Scientist: What is the target?

Colleague: The C-terminal domain of a NatK-like sensor histidine kinase from Oscillibacter sp. The site is a helical surface where nonpolar side chains lie among charged ones.

Scientist: The target sequence is: MLSGNRVMDAVISLRMMEAKRSFIRFETKLVLPERIPLSDVIFASLVGNLLDNAVEACKKLPEEDREIQFEIRPWKQMLYIYCANSSDGAYQLGTRGVLLTTKQSSGHGIGVRRMREIVEQTGGTCQFEPEDKRFTVSIMIPLEENQA

The starting design, a 65-residue minibinder, is: QLAELTPEQRRRFDEAMREFEEEGDEEARRAGEIYRTIAQHVGGDDFDLLFDDNMRVFARILAAR

Modelled complex:
């Protein structure tokens, strides 16, 4: 199965069901540490939002082009979260690649700004890479850099 | 035991479980297991956060039929 965190696994499993119904190739690799500096609920909400955005973007494409790669793994003293999806390239961004939004105007769920806020609470980083055919989110959350 | 759900949250949970049972297919059964898992581990405002988000996903799954 997945991470071993029951709430997280439940949230991911539901999105995997939606991806399957939408003919999205979904590749995943999940290794969670025992403790993460976020509540299980906030972390599950973050992951759910990442996957919801990826699925929505894929559904704008022909079925044969729909792909999501989703990875969570520890690396050294950081937790790495990676989500990449096929994209139609229709972003609101400046010529320097700064992402404005793909979902904010009237949708539900967590937007880019909210995801940044959640990650920054941990001292981590959240990077978005919008490309013509691919959209990538890379998140790094420190695991052991708590202050004394 | 279930988390600290308000009476209204419990009614929403019970109604969702009934809807999953009425759909009767494997995906609805798995959705029911997912929601039971959530209700066992989260309550209060956290329940409302996860419940609404996950119900929207399930609605999209059904609409794709």
């Amino acid at each position: 199965m997945l991470s071993g965190n029951r709430v997280m696994d439940a949230v991911i499993s539901l999105r995997m069901m939606e991806a399957k119904r939408s003919f999205i190739r979904f590749e995943t690799k999940l290794v969670l540490p025992e403790r993460i500096p976020l509540s299980d609920v906030i972390f599950a909400s973050l992951v759910g939002n990442l996957l919801d955005n990826a699925v929505e973007a894929c559904k704008k494409l022909p079925e044969e082009d729909r792909e999501i790669q989703f990875e969570i793994r520890p690396w050294k003293q950081m937790l790495y979260i990676y989500c990449a999806n096929s994209s139609d390239g229709a972003y609101q961004l400046g010529t320097r690649g700064v992402l404005l939004t793909t979902k904010q105007s009237s949708g539900h769920g967590i937007g880019v700004r909210r995801m940044r806020e959640i990650v920054e609470q941990t001292g981590g980083t959240c990077q978005f890479e919008p490309e013509d055919k691919r959209f990538t989110v890379s998140i790094m959350i420190p695991l052991e850099e708590n202050q004394a | 035991q279930l988390a600290e759900l308000t009476p209204e949250q419990r009614r929403r949970f019970d109604e969702a479980m009934r809807e999953f049972e009425e759909e009767g297919d494997e995906e609805a059964r798995r959705a029911g297991e997912i929601y039971r898992t959530i209700a066992q581990h989260v309550g209060g405002d956290d329940f409302d956060l996860l419940f609404d988000d996950n119900m929207r996903v399930f609605a999209r799954i059904l609409a794709a039929r």

How should I read the results?

Colleague: Every structure and binding outcome here is a model's prediction, with nothing measured. Each design is built on the running best and compared with it.

Scientist: What does Q40E do? The binder's Gln40, in helix 2, has no lasting contact with the target.

Colleague: Predicted affinity is essentially unchanged, so the starting design stands. Glu40 also stays clear of the target, so its charge probably has little to act on.

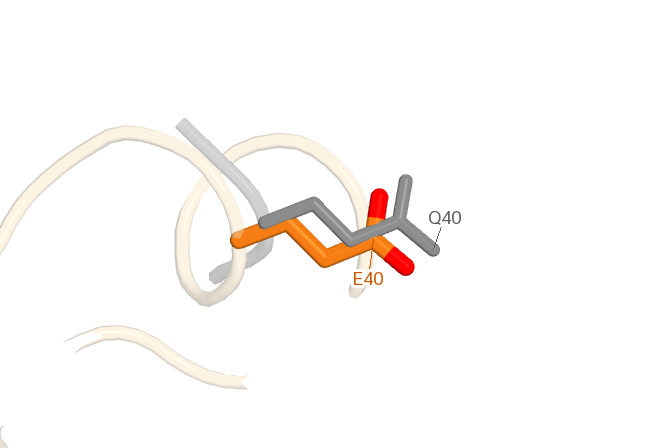
Q40E, with no target residue near enough to draw; close-ups show old side chains in gray, new ones in orange and target residues in blue. Throughout, dashed lines are the polar contacts of just the one model drawn; the text counts only contacts that most of the models share.

Scientist: And L50M? Leu50, in binder helix 3, rests against the target's Val41.

Colleague: It is predicted to be tolerated, with no gain, and Leu50 stays. Methionine makes the same contact, so either nonpolar chain seems adequate.

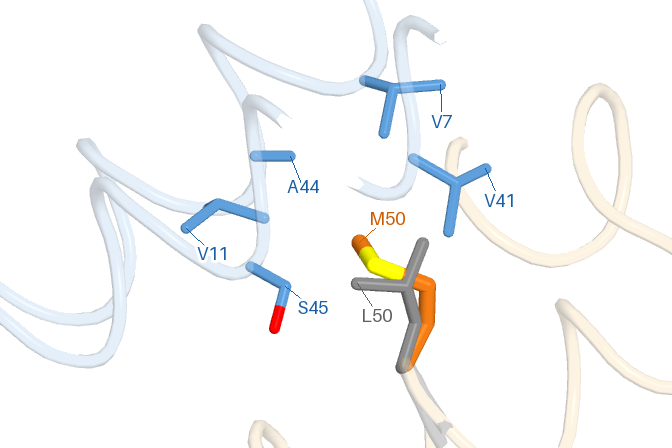
L50M beside target Val7, Val11, Val41, Ala44 and Ser45.

Scientist: In helix 3, Asn54 touches the target's Leu14 and hydrogen-bonds to its Arg15. What about N54F?

Colleague: That design is predicted to bind more tightly and becomes the running best. Phe54 gives up the hydrogen bond but keeps Leu14, which an aromatic ring probably covers better than an amide does. Other contacts shift too: the binder's Asp53 now forms a salt bridge with Arg15, and its Ile38 meets target Ala10, while a few nonpolar contacts lapse.

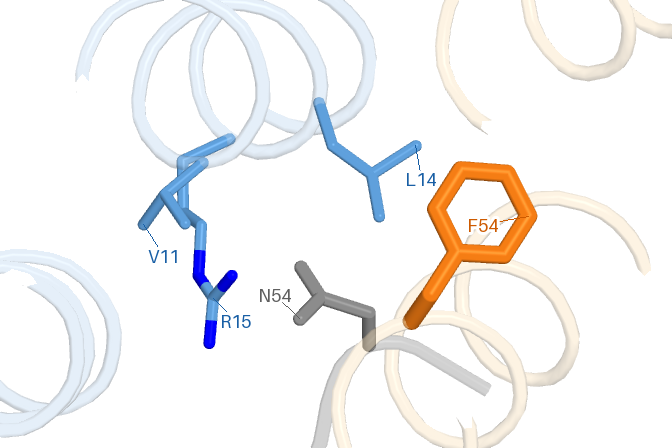
N54F with target Val11, Leu14 and Arg15.

Scientist: One turn along, Val57 also lies against the target's Leu14. How does V57I fare?

Colleague: Predicted affinity falls, so valine remains. Ile57 touches both Leu14 and Arg15 of the target, but its extra carbon may crowd a spot that valine already fills.

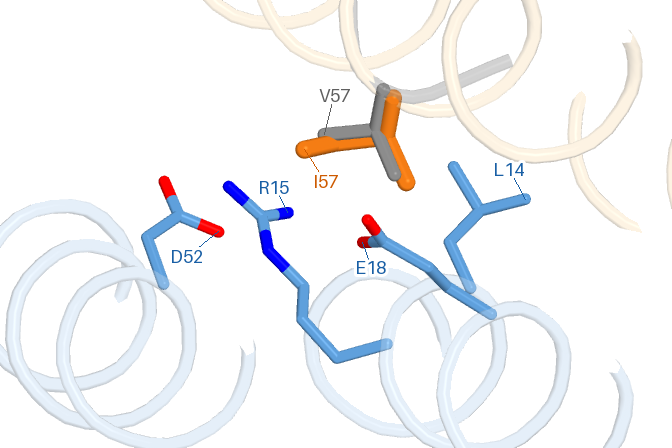
V57I among target Leu14, Arg15, Glu18 and Asp52.

Scientist: Arg60, in helix 3, forms salt bridges with the target's Glu18 and Asp52, though it is also near the positive Arg15. What happens with R60G?

Colleague: It is a poorer predicted binder and is dropped. Gly60 makes no persistent contact. Losing the salt bridges likely costs more than any relief from repulsion, and glycine can also loosen a helix.

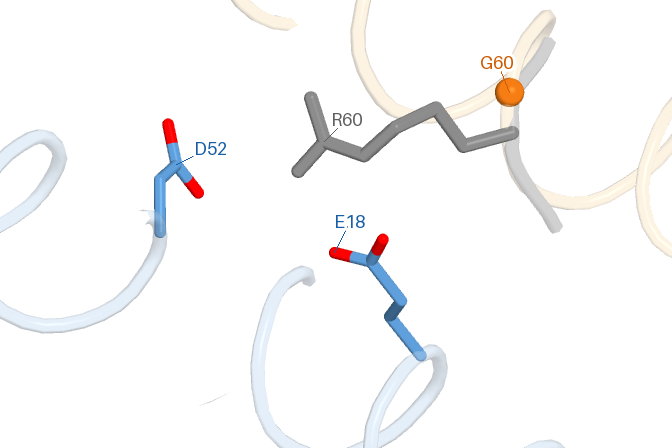
R60G opposite target Glu18 and Asp52.

Scientist: What about I34T? In helix 2, Ile34 sits against the target's Ala10, Ser13 and Leu14.

Colleague: The model predicts weaker binding, and Ile34 is retained. Thr34 reaches only Ala10, suggesting that a small, polar side chain leaves this largely nonpolar patch poorly covered.

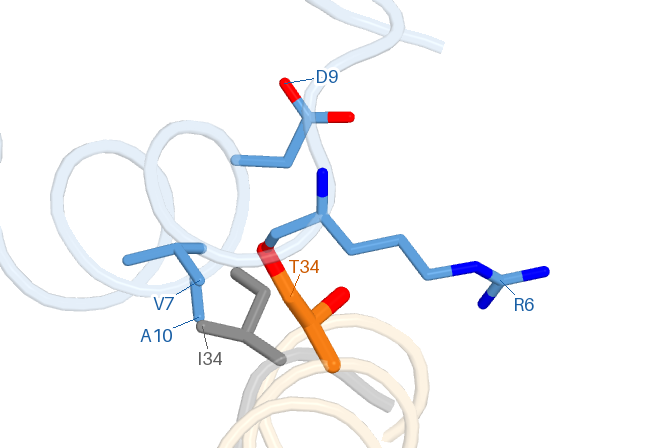
I34T near target Arg6, Val7, Asp9 and Ala10, with the old binder overlaid on the new pose.

Scientist: Back at Arg60, with its bridges to target Glu18 and Asp52, what does R60K do?

Colleague: It scores level with the running best, which keeps arginine. Lys60 still pairs with Glu18 and trades Asp52 for the target's Glu56. Taken with the glycine result, this suggests that a long, positive side chain matters more than the exact partners.

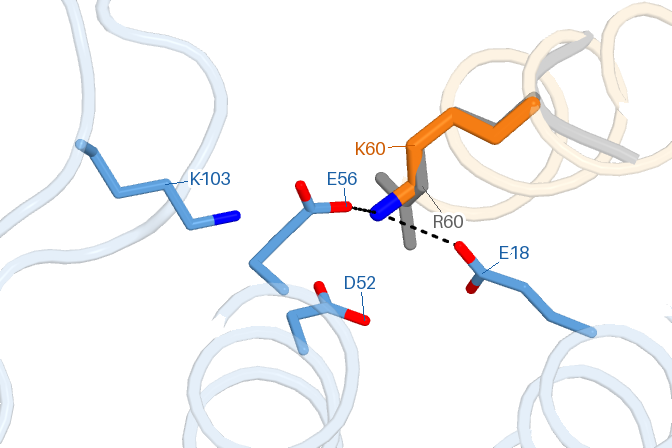
R60K with target Glu18, Asp52, Glu56 and Lys103.

Scientist: Next is E27D/T37I, both in helix 2. Glu27 touches the target's Met17 and forms a salt bridge with its Arg21, while Thr37 leans on its Arg6.

Colleague: Predicted affinity rises, and both replacements are carried forward. Asp27 and Ile37 keep the same partners, so the contacts alone do not explain the gain. Isoleucine may suit the hydrocarbon stretch of Arg6 better, but neither replacement can be credited separately.

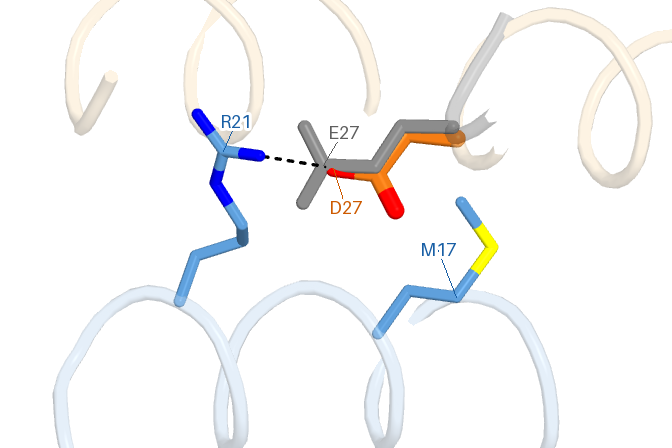
E27D alongside target Met17 and Arg21.

Scientist: Arg30, in the same helix, lies against the target's Met17. Does R30E change anything?

Colleague: Predicted binding is about the same, and Arg30 stays. Glu30 also touches Met17, so the contact probably depends on the side chain's carbon stem more than its charge.

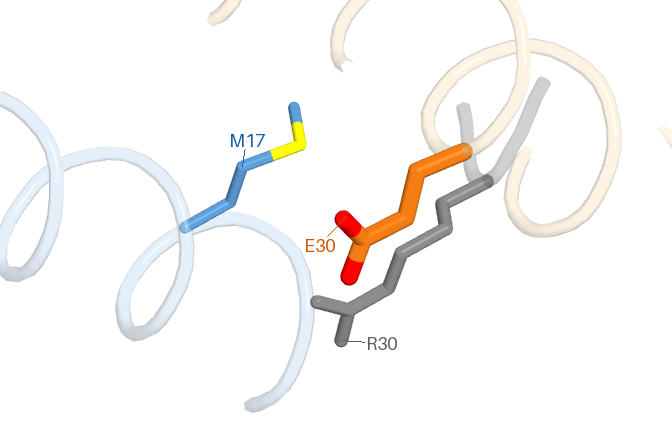
R30E next to target Met17.

Scientist: How about D27V/A31S? Asp27 has the salt bridge to target Arg21 and touches Met17, which Ala31, also in helix 2, only grazes.

Colleague: The pair is predicted to be damaging and is discarded. Val27 touches Met17 and Arg21 but cannot form a salt bridge, while Ser31 brushes the target's Leu14 and Met17. The lost charge pair or a hydroxyl beside nonpolar residues could each be responsible.

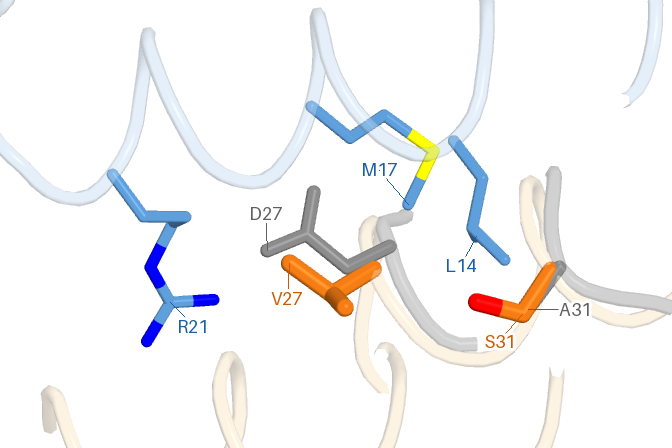
D27V/A31S with target Leu14, Met17 and Arg21.

Scientist: And R30S/V42F? Arg30 rests on the target's Met17, and Val42, in the loop after helix 2, just skims its Val7.

Colleague: This design is predicted to bind far more weakly, so neither replacement is kept. Ser30 hardly reaches Met17. Phe42 meets the target's Val7 and Val41, but the binder's Ile38 loses target Ala10. A short serine may uncover Met17, or the ring may push the binder out of place; the design cannot separate the two.

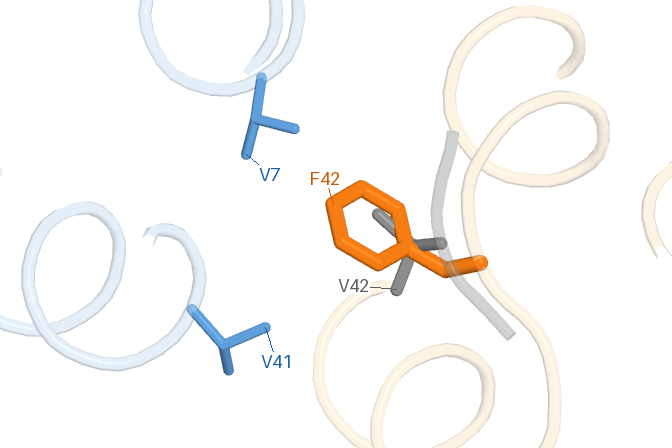
V42F facing target Val7 and Val41.

Scientist: In the running best, Ile34 touches the target's Ala10 and Ser13. What does I34F give?

Colleague: It is predicted to be tolerated without improving binding, and isoleucine stays. Phe34 extends to the target's Leu14 and Met17 as well. There seems to be room for a ring, though wider contact brings no clear benefit.

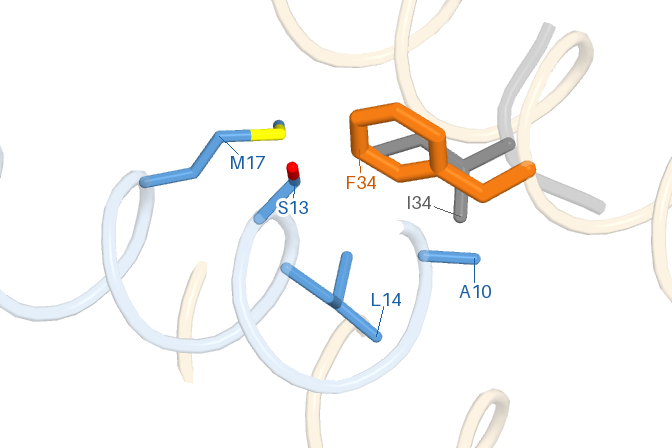
I34F against target Ala10, Ser13, Leu14 and Met17.

Scientist: Ile37 lies along the target's Arg6. What about I37E?

Colleague: Predicted affinity falls sharply, so Ile37 remains. Glu37 does form a salt bridge with Arg6, but the nonpolar contact there is gone, and the binder's Arg30 slips off target Met17. An exposed charge pair probably cannot repay the lost packing.

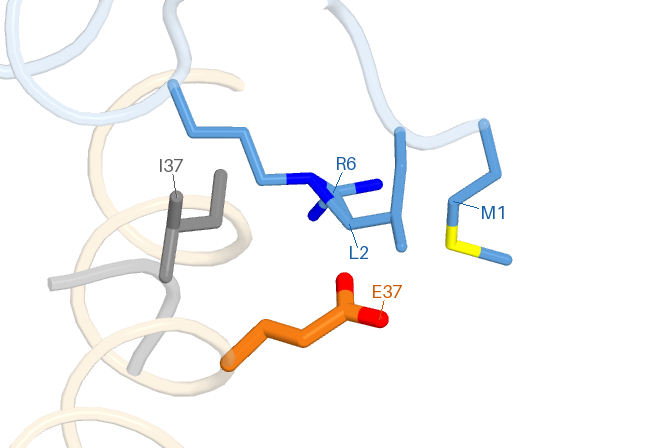
I37E near target Met1, Leu2 and Arg6.

Scientist: What if Ile34, against target Ala10 and Ser13, takes the replacement I34L?

Colleague: That is a better predicted binder and the new running best. Leu34 adds the target's Leu14, and the binder's His41 regains target Val7. Phenylalanine made those contacts too without a gain, so the advantage may lie in leucine's shape or its preference for helices.

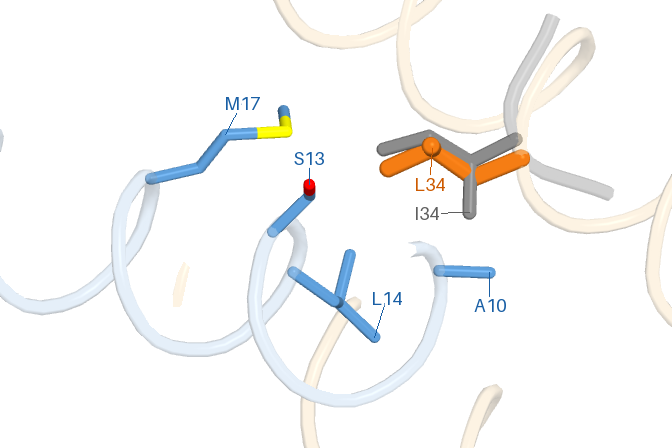
I34L with target Ala10, Ser13, Leu14 and Met17.

Scientist: How does Q40E/D46E do? Gln40 has no regular target partner, and Asp46, in helix 3, touches the target's Val41.

Colleague: It scores below the running best and is set aside. Glu40 stays off the target and Glu46 still touches Val41, so the contacts offer no explanation. Q40E alone was neutral, which points toward D46E, although that was in an earlier design.

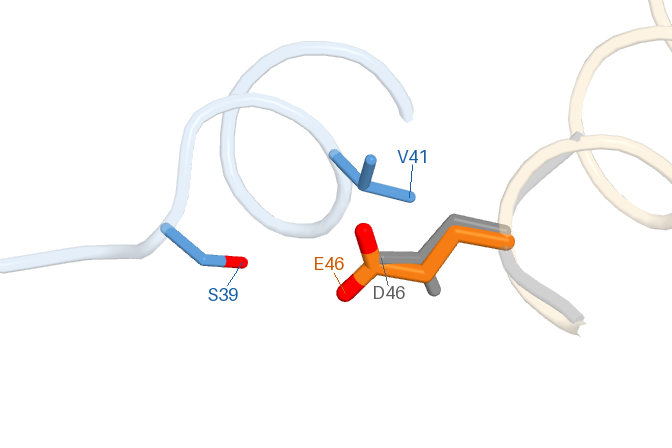
D46E beside target Ser39 and Val41.

Scientist: Tyr35, in helix 2, makes no sustained contact with the target. What about Y35L?

Colleague: The replacement is predicted to be advantageous and joins the running best. Leu35 has no steady target contact either, so the interface does not account for it. It may help the binder's own helices fit together.

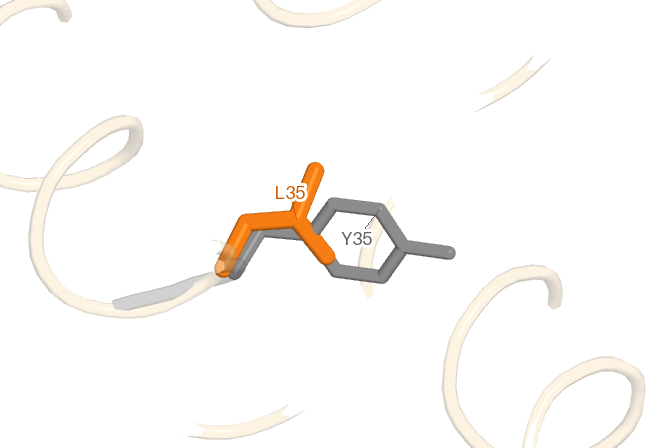
Y35L, with no target residue close enough to show.

Scientist: And R56Y? Arg56, in helix 3, currently has no stable target contact.

Colleague: Predicted affinity holds about level, and Arg56 stays. Tyr56 hydrogen-bonds to the target's Ser106 and lies against it and His108. These contacts at the edge of the site seem to add little.

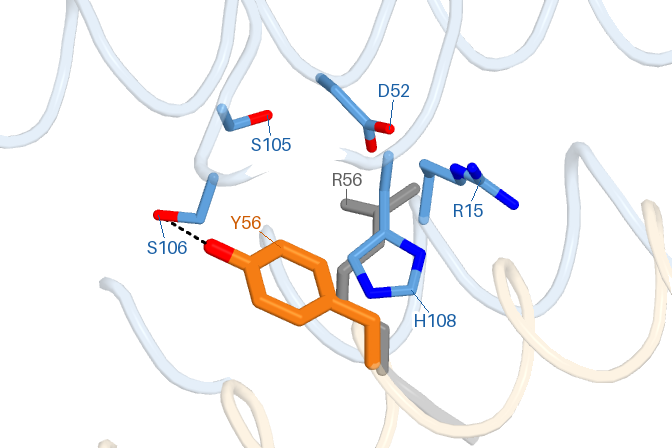
R56Y with target Arg15, Asp52, Ser105, Ser106 and His108.

Scientist: Which design is best overall?

Colleague: The one carrying E27D/I34L/Y35L/T37I/N54F. It is a far better predicted binder than the start, with a confidently modelled interface. Its sequence is: QLAELTPEQRRRFDEAMREFEEEGDEDARRAGELLRIIAQHVGGDDFDLLFDDFMRVFARILAAR

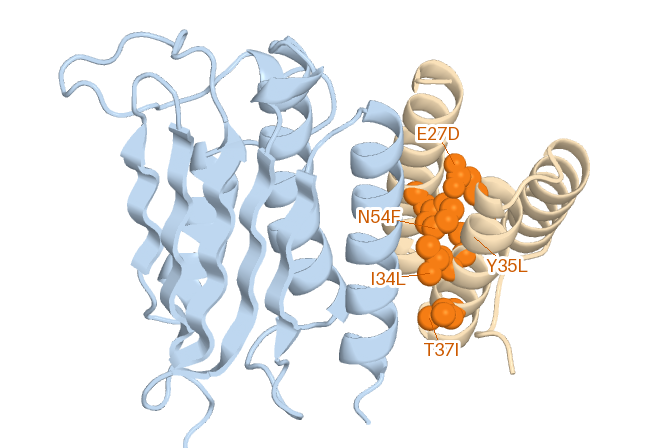
The final complex, with the target in pale blue, the binder in pale orange and side chains that differ from the start as orange spheres.

Scientist: So what does this target want from a binder?

Colleague: The predictions favor well-fitted nonpolar side chains over the target's Ala10, Leu14 and Met17. On the binder, that means Leu34, Phe54 and Val57, supported by Ile38 and Ile61, which were never varied. Ile37 lies along target Arg6, and leucine or methionine at binder position 50 covers target Val41.

Around that center, they favor arginine or lysine at binder position 60 for the target's Glu18 and its acidic neighbors. The best design also keeps Asp27 facing target Arg21, Asp53 facing Arg15, and a long side chain at position 30 over Met17. Away from the interface, leucine is favored over tyrosine at 35.

On the binder, they argue against threonine at 34, glutamate at 37, isoleucine at 57 and glycine at 60, and against the pairs D27V/A31S, R30S/V42F and Q40E/D46E. An added contact or salt bridge is not enough by itself to raise predicted affinity.